# Substitutions in a minibinder directed at a phosphohydrolase

The binder covered a phosphohydrolase surface formed by an acidic helical stretch, the loops around it and a rim bearing several lysines. Two binder helices lay against the acidic stretch, while an extended segment paired with the backbone of a target loop and ended in an aspartate-rich tail.

Target sequence: MTFVLDDAIRIAREAHAGQVDKSGKPYIDHPLRVMARVQGTHAQMAAVLHDVIEDTAVTAEALRAQGCPENVVTAVVALSKLDGEAMPDYLSRVAADPIAVQVKRADIGDNTDPVRLAALDTGTQNRLREKYAEAIRLLDELTG

Starting binder sequence: SEEARRALIRFLAPLVVERAKEEGVPVAFKPVRREVNEFLRARGIRLSRRSVNELTKLALALWMPGKPYVVGDDDDDD

Here is the predicted structure of the unmutated complex.
């Protein structure tokens, strides 16, 4: 049985069922938008799956059992932040994985979409802009 | 065992909900997961990331039956 992009999308939709973003919209739309920002089938799989380990009961073992390619699983694991992990440590792990780096840059791009930020209060907008500017600066340093 | 794991999660979830309400925890995935981790640590209970996430999900379902819950990026960590 060959694991295809539609399998990754199905897993993500099921895993994120009942979840919403800060604006009350279905959470699955974020991974789908991130998927649209990356190039290559394995990067697209990693993008749509990038939050399933962090925010649901899906495990790396479950992804492997369904036939998810190992480089995709490795990237999703790298992208899954550990509780209490400092941003420089997290981004160092991400930067070491070429698929994870591409996905994380796309993830930040979606999180800093001007339309989506404008829906939040001004204090939150400013805090998030600063957070993601620092994240990009660190990624540029780590990949440079 | 898987049966024992699920039974423990079902047992703990209402207790987590009561504690989260007492503490004024926001009804969202990451704040409740933080409360789950604190709850477990105080009792010497160790669960996998998967089980912590399942417990968090079940607690939210008990707290807000039939309603969606907020999941954000890491910007909600204190």
């Amino acid at each position: 049985m060959t694991f295809v992009l539609d399998d990754a999308i199905r897993i993500a939709r099921e895993a994120h069922a009942g979840q919403v973003d800060k604006s009350g919209k279905p959470y699955i739309d974020h991974p789908l938008r991130v998927m649209a920002r990356v190039q290559g089938t394995h990067a697209q799989m990693a993008a749509v799956l990038h939050d399933v380990i962090e925010d649901t009961a899906v495990t790396a073992e479950a992804l492997r059992a369904q036939g998810c390619p190992e480089n995709v699983v490795t990237a999703v694991v790298a992208l899954s932040k550990l509780d209490g992990e400092a941003m420089p440590d997290y981004l160092s792990r991400v930067a070491a994985d070429p698929i994870a780096v591409q996905v994380k840059r796309a993830d930040i791009g979606d999180n800093t979409d001007p339309v989506r930020l404008a829906a939040l209060d001004t204090g939150t907008q400013n805090r998030l802009r600063e957070k993601y500017a620092e994240a990009i600066r660190l990624l540029d340093e780590l990949t440079g | 065992s898987e049966e024992a794991r699920r039974a423990l999660i079902r047992f703990l979830a209402p207790l987590v909900v009561e504690r989260a309400k007492e503490e004024g925890v926001p009804v969202a995935f990451k704040p409740v997961r933080r409360e789950v981790n604190e709850f477990l640590r105080a009792r010497g209970i160790r669960l996998s990331r998967r089980s912590v996430n399942e417990l968090t999900k079940l607690a939210l379902a008990l707290w807000m039956p039939g309603k969606p819950y907020v999941v954000g990026d890491d910007d909600d960590d204190d």

All structures and outcomes described here were computed, and none has been tested experimentally. Each variant was made from, and compared with, the best design so far, called the parent.

## R49M+E54K+D73E+D75N

Binder Arg49 contacted target Ile53 and Lys81, and binder Glu54 met target Ala57. In the tail, Asp73 grazed target Lys22, while Asp75 reached target Arg127, Leu128 and Lys131. Predicted binding strength was lower than the parent's. No reliable pose emerged, leaving the cause unclear.

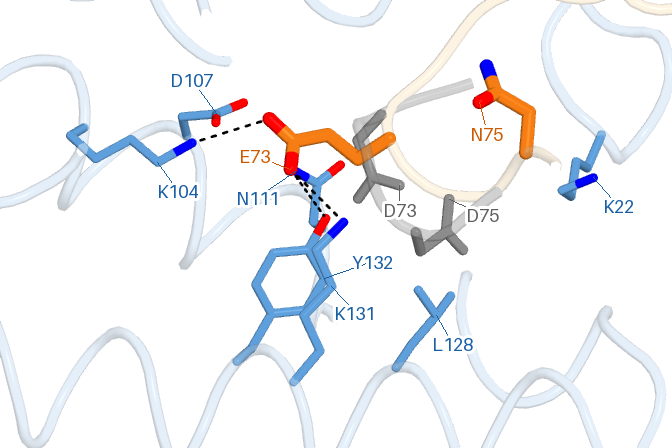
D73E and D75N near target Lys22, Leu128 and Lys131, with old side chains gray, new ones orange and target residues blue. Dashes in these pictures mark polar contacts in a single prediction; the discussion ignores those that don't recur across predictions.

## K57I+V71L+D75G

Binder Lys57 had no steady partner, Val71 lay against target Gln19, Tyr27 and Asp55, and Asp75 met the target's Arg127 helix. The substitutions left a stronger predicted binder, which became the parent. Leu71 kept valine's contacts, including backbone hydrogen bonding to target Val20. Ile57 brushed target Thr56 and Ala57, and Gly75 only skimmed Arg127. The larger leucine may have filled its site better, but was not tested alone.

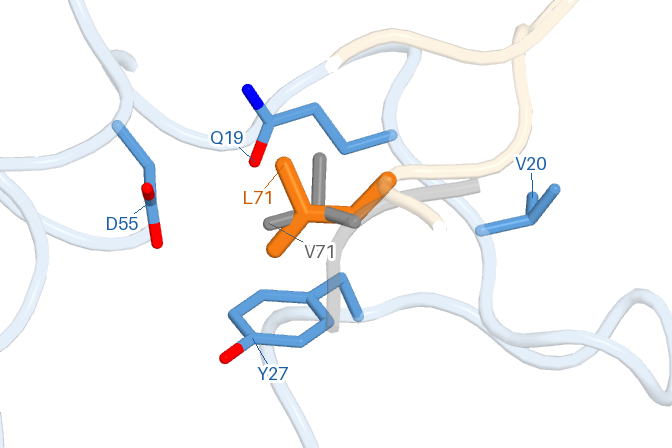
V71L beside target Gln19, Val20, Tyr27 and Asp55.

## N53L+V70F+D73I

Binder Asn53 hydrogen-bonded to the backbone of target Ile53, Glu54 and Thr56. Val70 touched target Val20 and Lys22, and Asp73 was peripheral. The substitutions were predicted to disfavor complex formation strongly, and no dependable pose remained. Leucine cannot reproduce the side-chain hydrogen bonds of asparagine, a plausible cause.

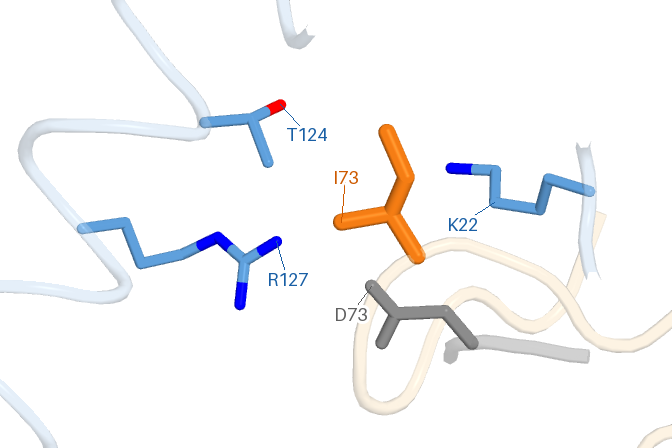
D73I, overlaid on the parent's pose, near target Lys22, Thr124 and Arg127.

## R49Y+N53H+I57Y+L71H

Binder Arg49, Asn53 and Ile57 lined target residues 53 to 57, and Leu71 adjoined target Tyr27. The modelled variant bound far less strongly than the parent and could not be placed reliably. The rings may have crowded the interface, with histidine a poor geometric match for asparagine.

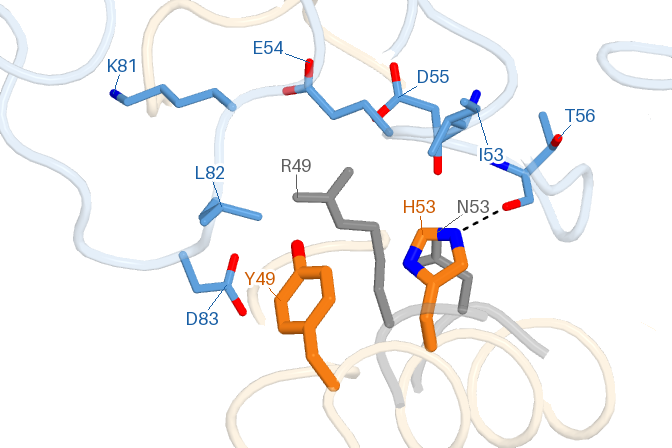
N53H and R49Y beside target Ile53, Glu54, Thr56 and Lys81.

## R33K+K67E+G72V

Binder Arg33 bonded to the backbone of target Glu54 and formed a salt bridge with Asp55; Lys67 and Gly72 lacked steady partners. Predicted binding strength was about level, and the parent was retained. Lys33 kept the backbone bond, and Val72 grazed target Lys22. Binder Lys30 gained salt bridges to target Glu54 and Asp55, perhaps compensating for the one arginine had made.

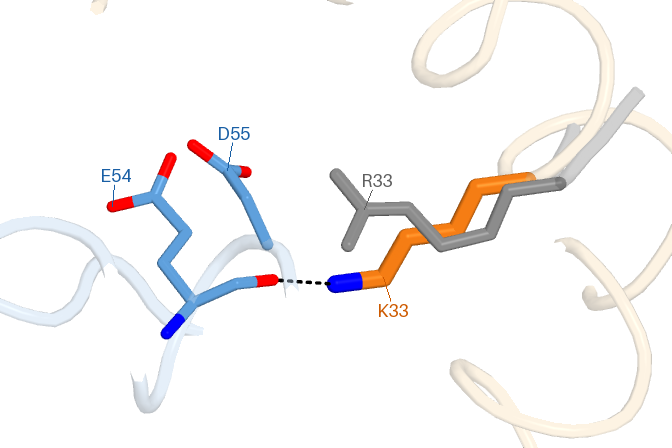
R33K beside target Glu54 and Asp55.

## R49A+E54Y+Y69W+V70F

Binder Arg49 and Glu54 touched target Ile53 and Ala57, respectively. Tyr69 hydrogen-bonded to target Gly18, Gln19 and Val20, and Val70 adjoined Lys22. These changes left a much weaker predicted binder without a settled pose. Bulkier rings at 69 and 70 may have disturbed the backbone pairing.

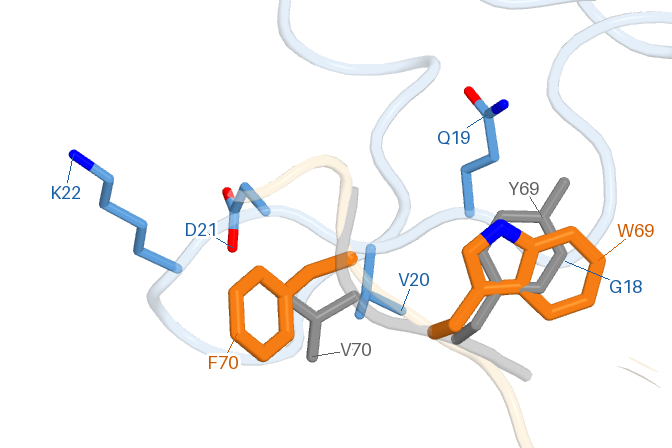
Y69W and V70F along target Gly18 to Lys22.

## F29E+R33Y+L71A+G75L

Binder Phe29, Arg33 and Leu71 converged on target Asp55, while Gly75 skimmed target Arg127. The substitutions were predicted to disfavor the complex heavily, and no trustworthy pose resulted. Placing an acid near Asp55, removing a positive charge and shrinking residue 71 could each have contributed.

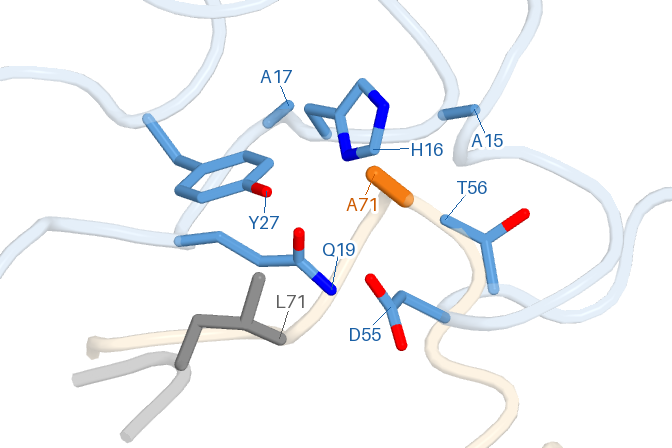
L71A, overlaid on the parent's pose, near target Gln19, Tyr27 and Asp55.

## F29H+R49H+E54Q

Binder Phe29, Arg49 and Glu54 rested on target Asp55, Ile53 and Ala57, respectively. The modelled variant bound far less strongly than the parent. His29 and Gln54 kept the same partners, while His49 exchanged target Ile53 for Glu54. These modest shifts did not readily explain so large a decline.

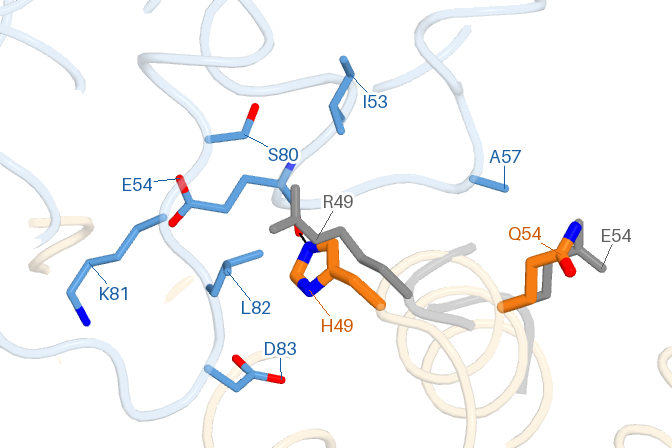
R49H and E54Q near target Ile53, Glu54 and Ala57.

## F29K+R33Y+G75E

Binder Phe29 and Arg33 both met target Asp55, and Gly75 lay near target Arg127. Predicted binding strength fell far below the parent's, with no credible pose. Although Lys29 and Glu75 complemented nearby target charges, this apparently could not offset losing the phenyl ring, the arginine or glycine's flexibility.

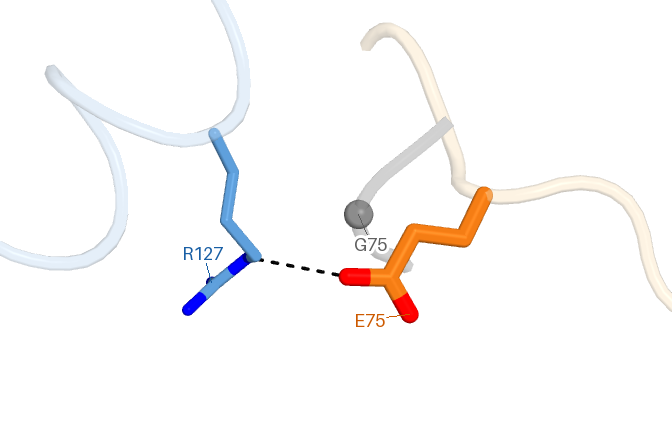
G75E near target Arg127.

## A61K+K67E+L71M+G72V

Of these binder residues, only Leu71 made steady contacts, with target Gln19, Val20, Tyr27 and Asp55. The substitutions produced a stronger predicted binder and were carried forward. Met71 preserved those contacts, Val72 settled against target Lys22, and Lys61 and Glu67 remained free. Binder Asp74 and Asp77 gained salt bridges to target Lys22 and Arg127, respectively. Flexible methionine may have helped seat the loop, although no variant isolated it.

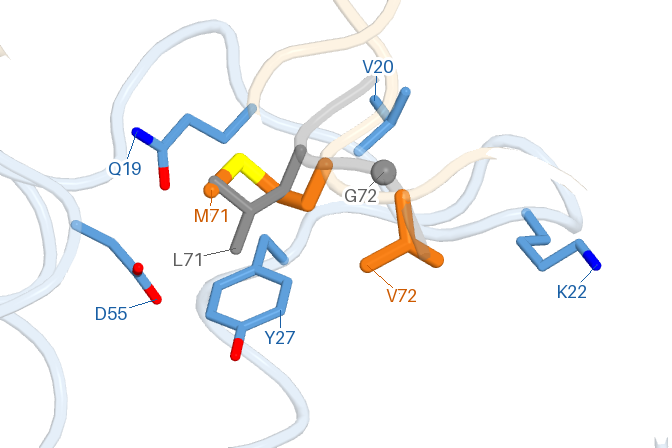
L71M and G72V beside target Gln19, Lys22, Tyr27 and Asp55.

## F29Y+R33M+M71F+D73K

Binder Phe29 and Met71 touched target Asp55, Arg33 bonded to the target Glu54 backbone, and Asp73 grazed target Lys22. The changes were predicted to disfavor association strongly, and the pose became uncertain. Methionine could not donate arginine's hydrogen bond, and a rigid ring may have fitted poorly at 71.

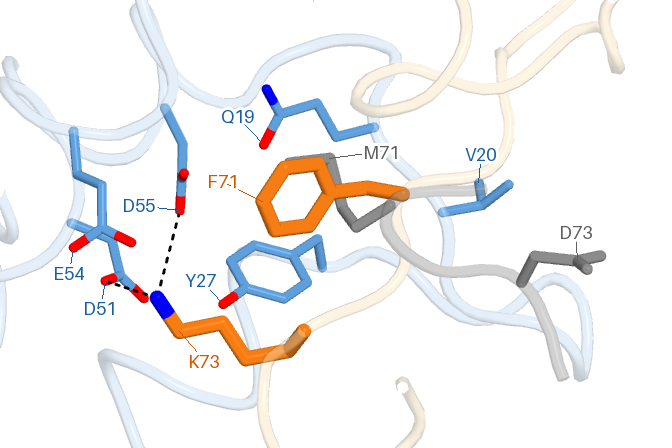
M71F and D73K with target Gln19, Tyr27 and Asp55.

## Y69R+V70A+M71L+D78Q

Binder residues 69 to 71 ran along the target loop from Gly18 to Lys22, while Asp78 bonded to target Lys131 and lay near the like-charged target Glu54. The modelled variant bound far more weakly and had no reliable pose. Because earlier parents accommodated Leu71, the lost packing of Tyr69 and Val70 was a likelier cause.

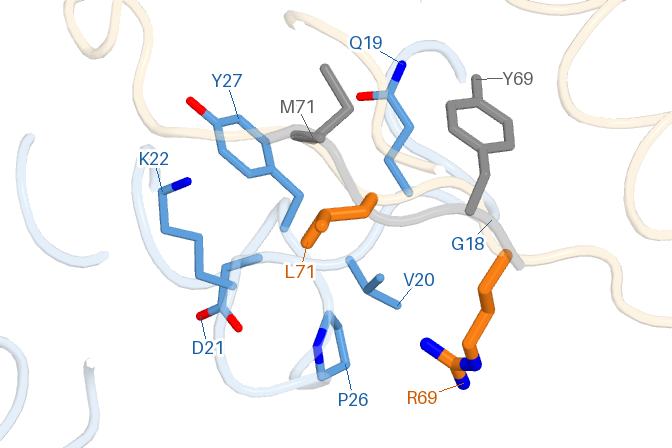
M71L and Y69R beside target Gly18, Gln19, Val20 and Tyr27.

## V17L+E23D+R33K+R49M

Binder Val17 and Glu23 had no steady partners, Arg33 bonded to the target Glu54 backbone, and Arg49 touched target Ile53. Predicted binding strength rose, and this variant became the parent. Leu17 and Asp23 stayed clear of the target, Lys33 kept the backbone bond, and binder Lys30 again bridged to target Glu54 and Asp55. Met49 contacted both Ile53 and Leu82, a hydrophobic pair that plausibly suited it. Its earlier appearance in a weaker predicted binder may have reflected the accompanying substitutions.

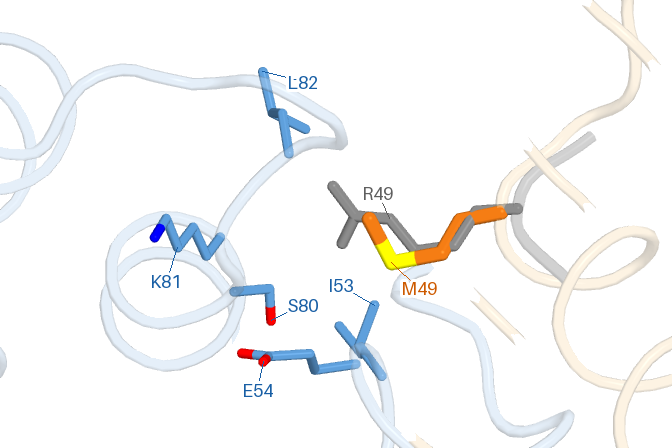
R49M beside target Ile53 and Leu82.

## I57S+M71K+V72D+G75D

Binder Met71 adjoined target Tyr27 and Asp55, and Val72 met Lys22; Ile57 and Gly75 made only glancing contacts. The result was a much weaker predicted binder. Lys71 kept methionine's contacts and added a salt bridge to target Asp55, and Asp75 bonded to target Lys131, but Ser57 and Asp72 made little or no contact. Partly burying a charge at 71 may have cost more than the bridge returned.

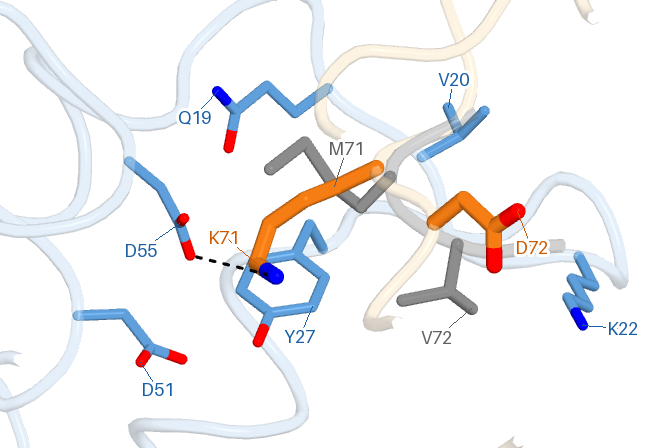
M71K and V72D near target Lys22, Tyr27 and Asp55.

## E54D+V72I+D73Y+D74E

Binder Glu54 rested on target Ala57, while Val72, Asp73 and Asp74 gathered around target Lys22, with Asp74 forming a salt bridge. The substitutions were predicted to disfavor the complex markedly. Asp54 scarcely reached Ala57, Ile72 lost contact, and Tyr73 and Glu74 bonded to target Arg116 and Lys131, respectively. These new partners apparently did not replace the hold on Lys22.

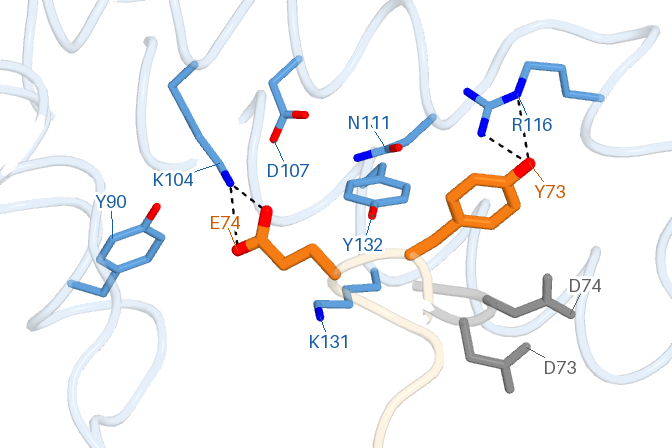
D74E and D73Y near target Arg116 and Lys131, with the parent overlaid on the variant's pose.

## R50Y+E54L+V70K

Binder Arg50 lay against target Ala57 and Thr59, Glu54 against Ala57, and Val70 against Lys22. The modelled variant bound less strongly than the parent. Tyr50 kept its partners, and Lys70 touched target Val20 and bonded to the Lys22 backbone. However, Leu54 only grazed Ala57 and binder Pro68 left Val20, so looser packing may have been responsible.

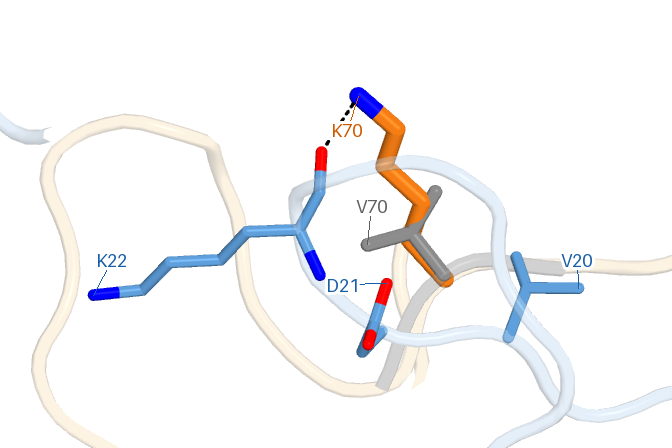
V70K beside target Val20, Asp21 and Lys22.

## The final design and the preferences of the target

The V17L+E23D+R33K+R49M variant was the best overall, with a confidently modelled interface and predicted binding far stronger than at the start. It also carried K57I, A61K, K67E, V71M, G72V and D75G.

Final binder sequence: SEEARRALIRFLAPLVLERAKEDGVPVAFKPVKREVNEFLRARGIRLSMRSVNELTILALKLWMPGEPYVMVDDGDDD

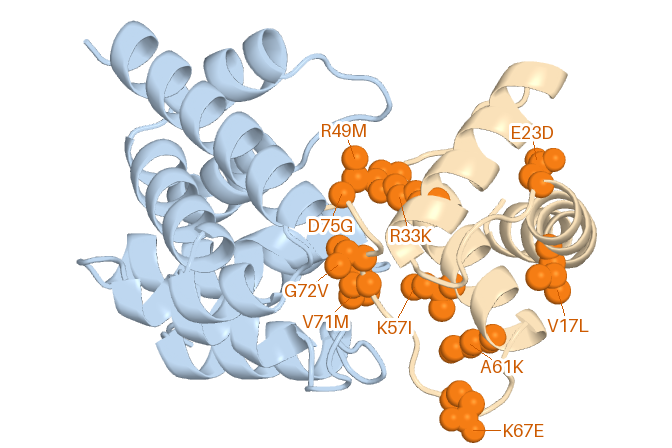
The final complex, with the target pale blue, the binder pale orange and side chains differing from the start as orange spheres.

Because substitutions were always made in groups, preferences at single positions remained inferences. On the binder helices, the predictions favored Phe29 against target Asp55, with lysine at 30 and lysine or arginine at 33 facing target Glu54 and Asp55. They also favored Asn53 for backbone hydrogen bonding, Met49 against target Ile53 and Leu82, and Glu54 against target Ala57. Binder Asn37 and Arg41, never varied, engaged target Asp83.

In the binder loop, the predictions favored Tyr69 and an uncharged, non-aromatic residue at 71, such as methionine or leucine, both pairing with the target backbone. Valines at 70 and 72 and Asp74 suited target Lys22. Replacing binder Phe29, Asn53, Glu54, Tyr69, Val70 or Asp73 always accompanied weaker predicted binding, as did rings at 49 and aromatic, charged or very small residues at 71, making these the changes to avoid.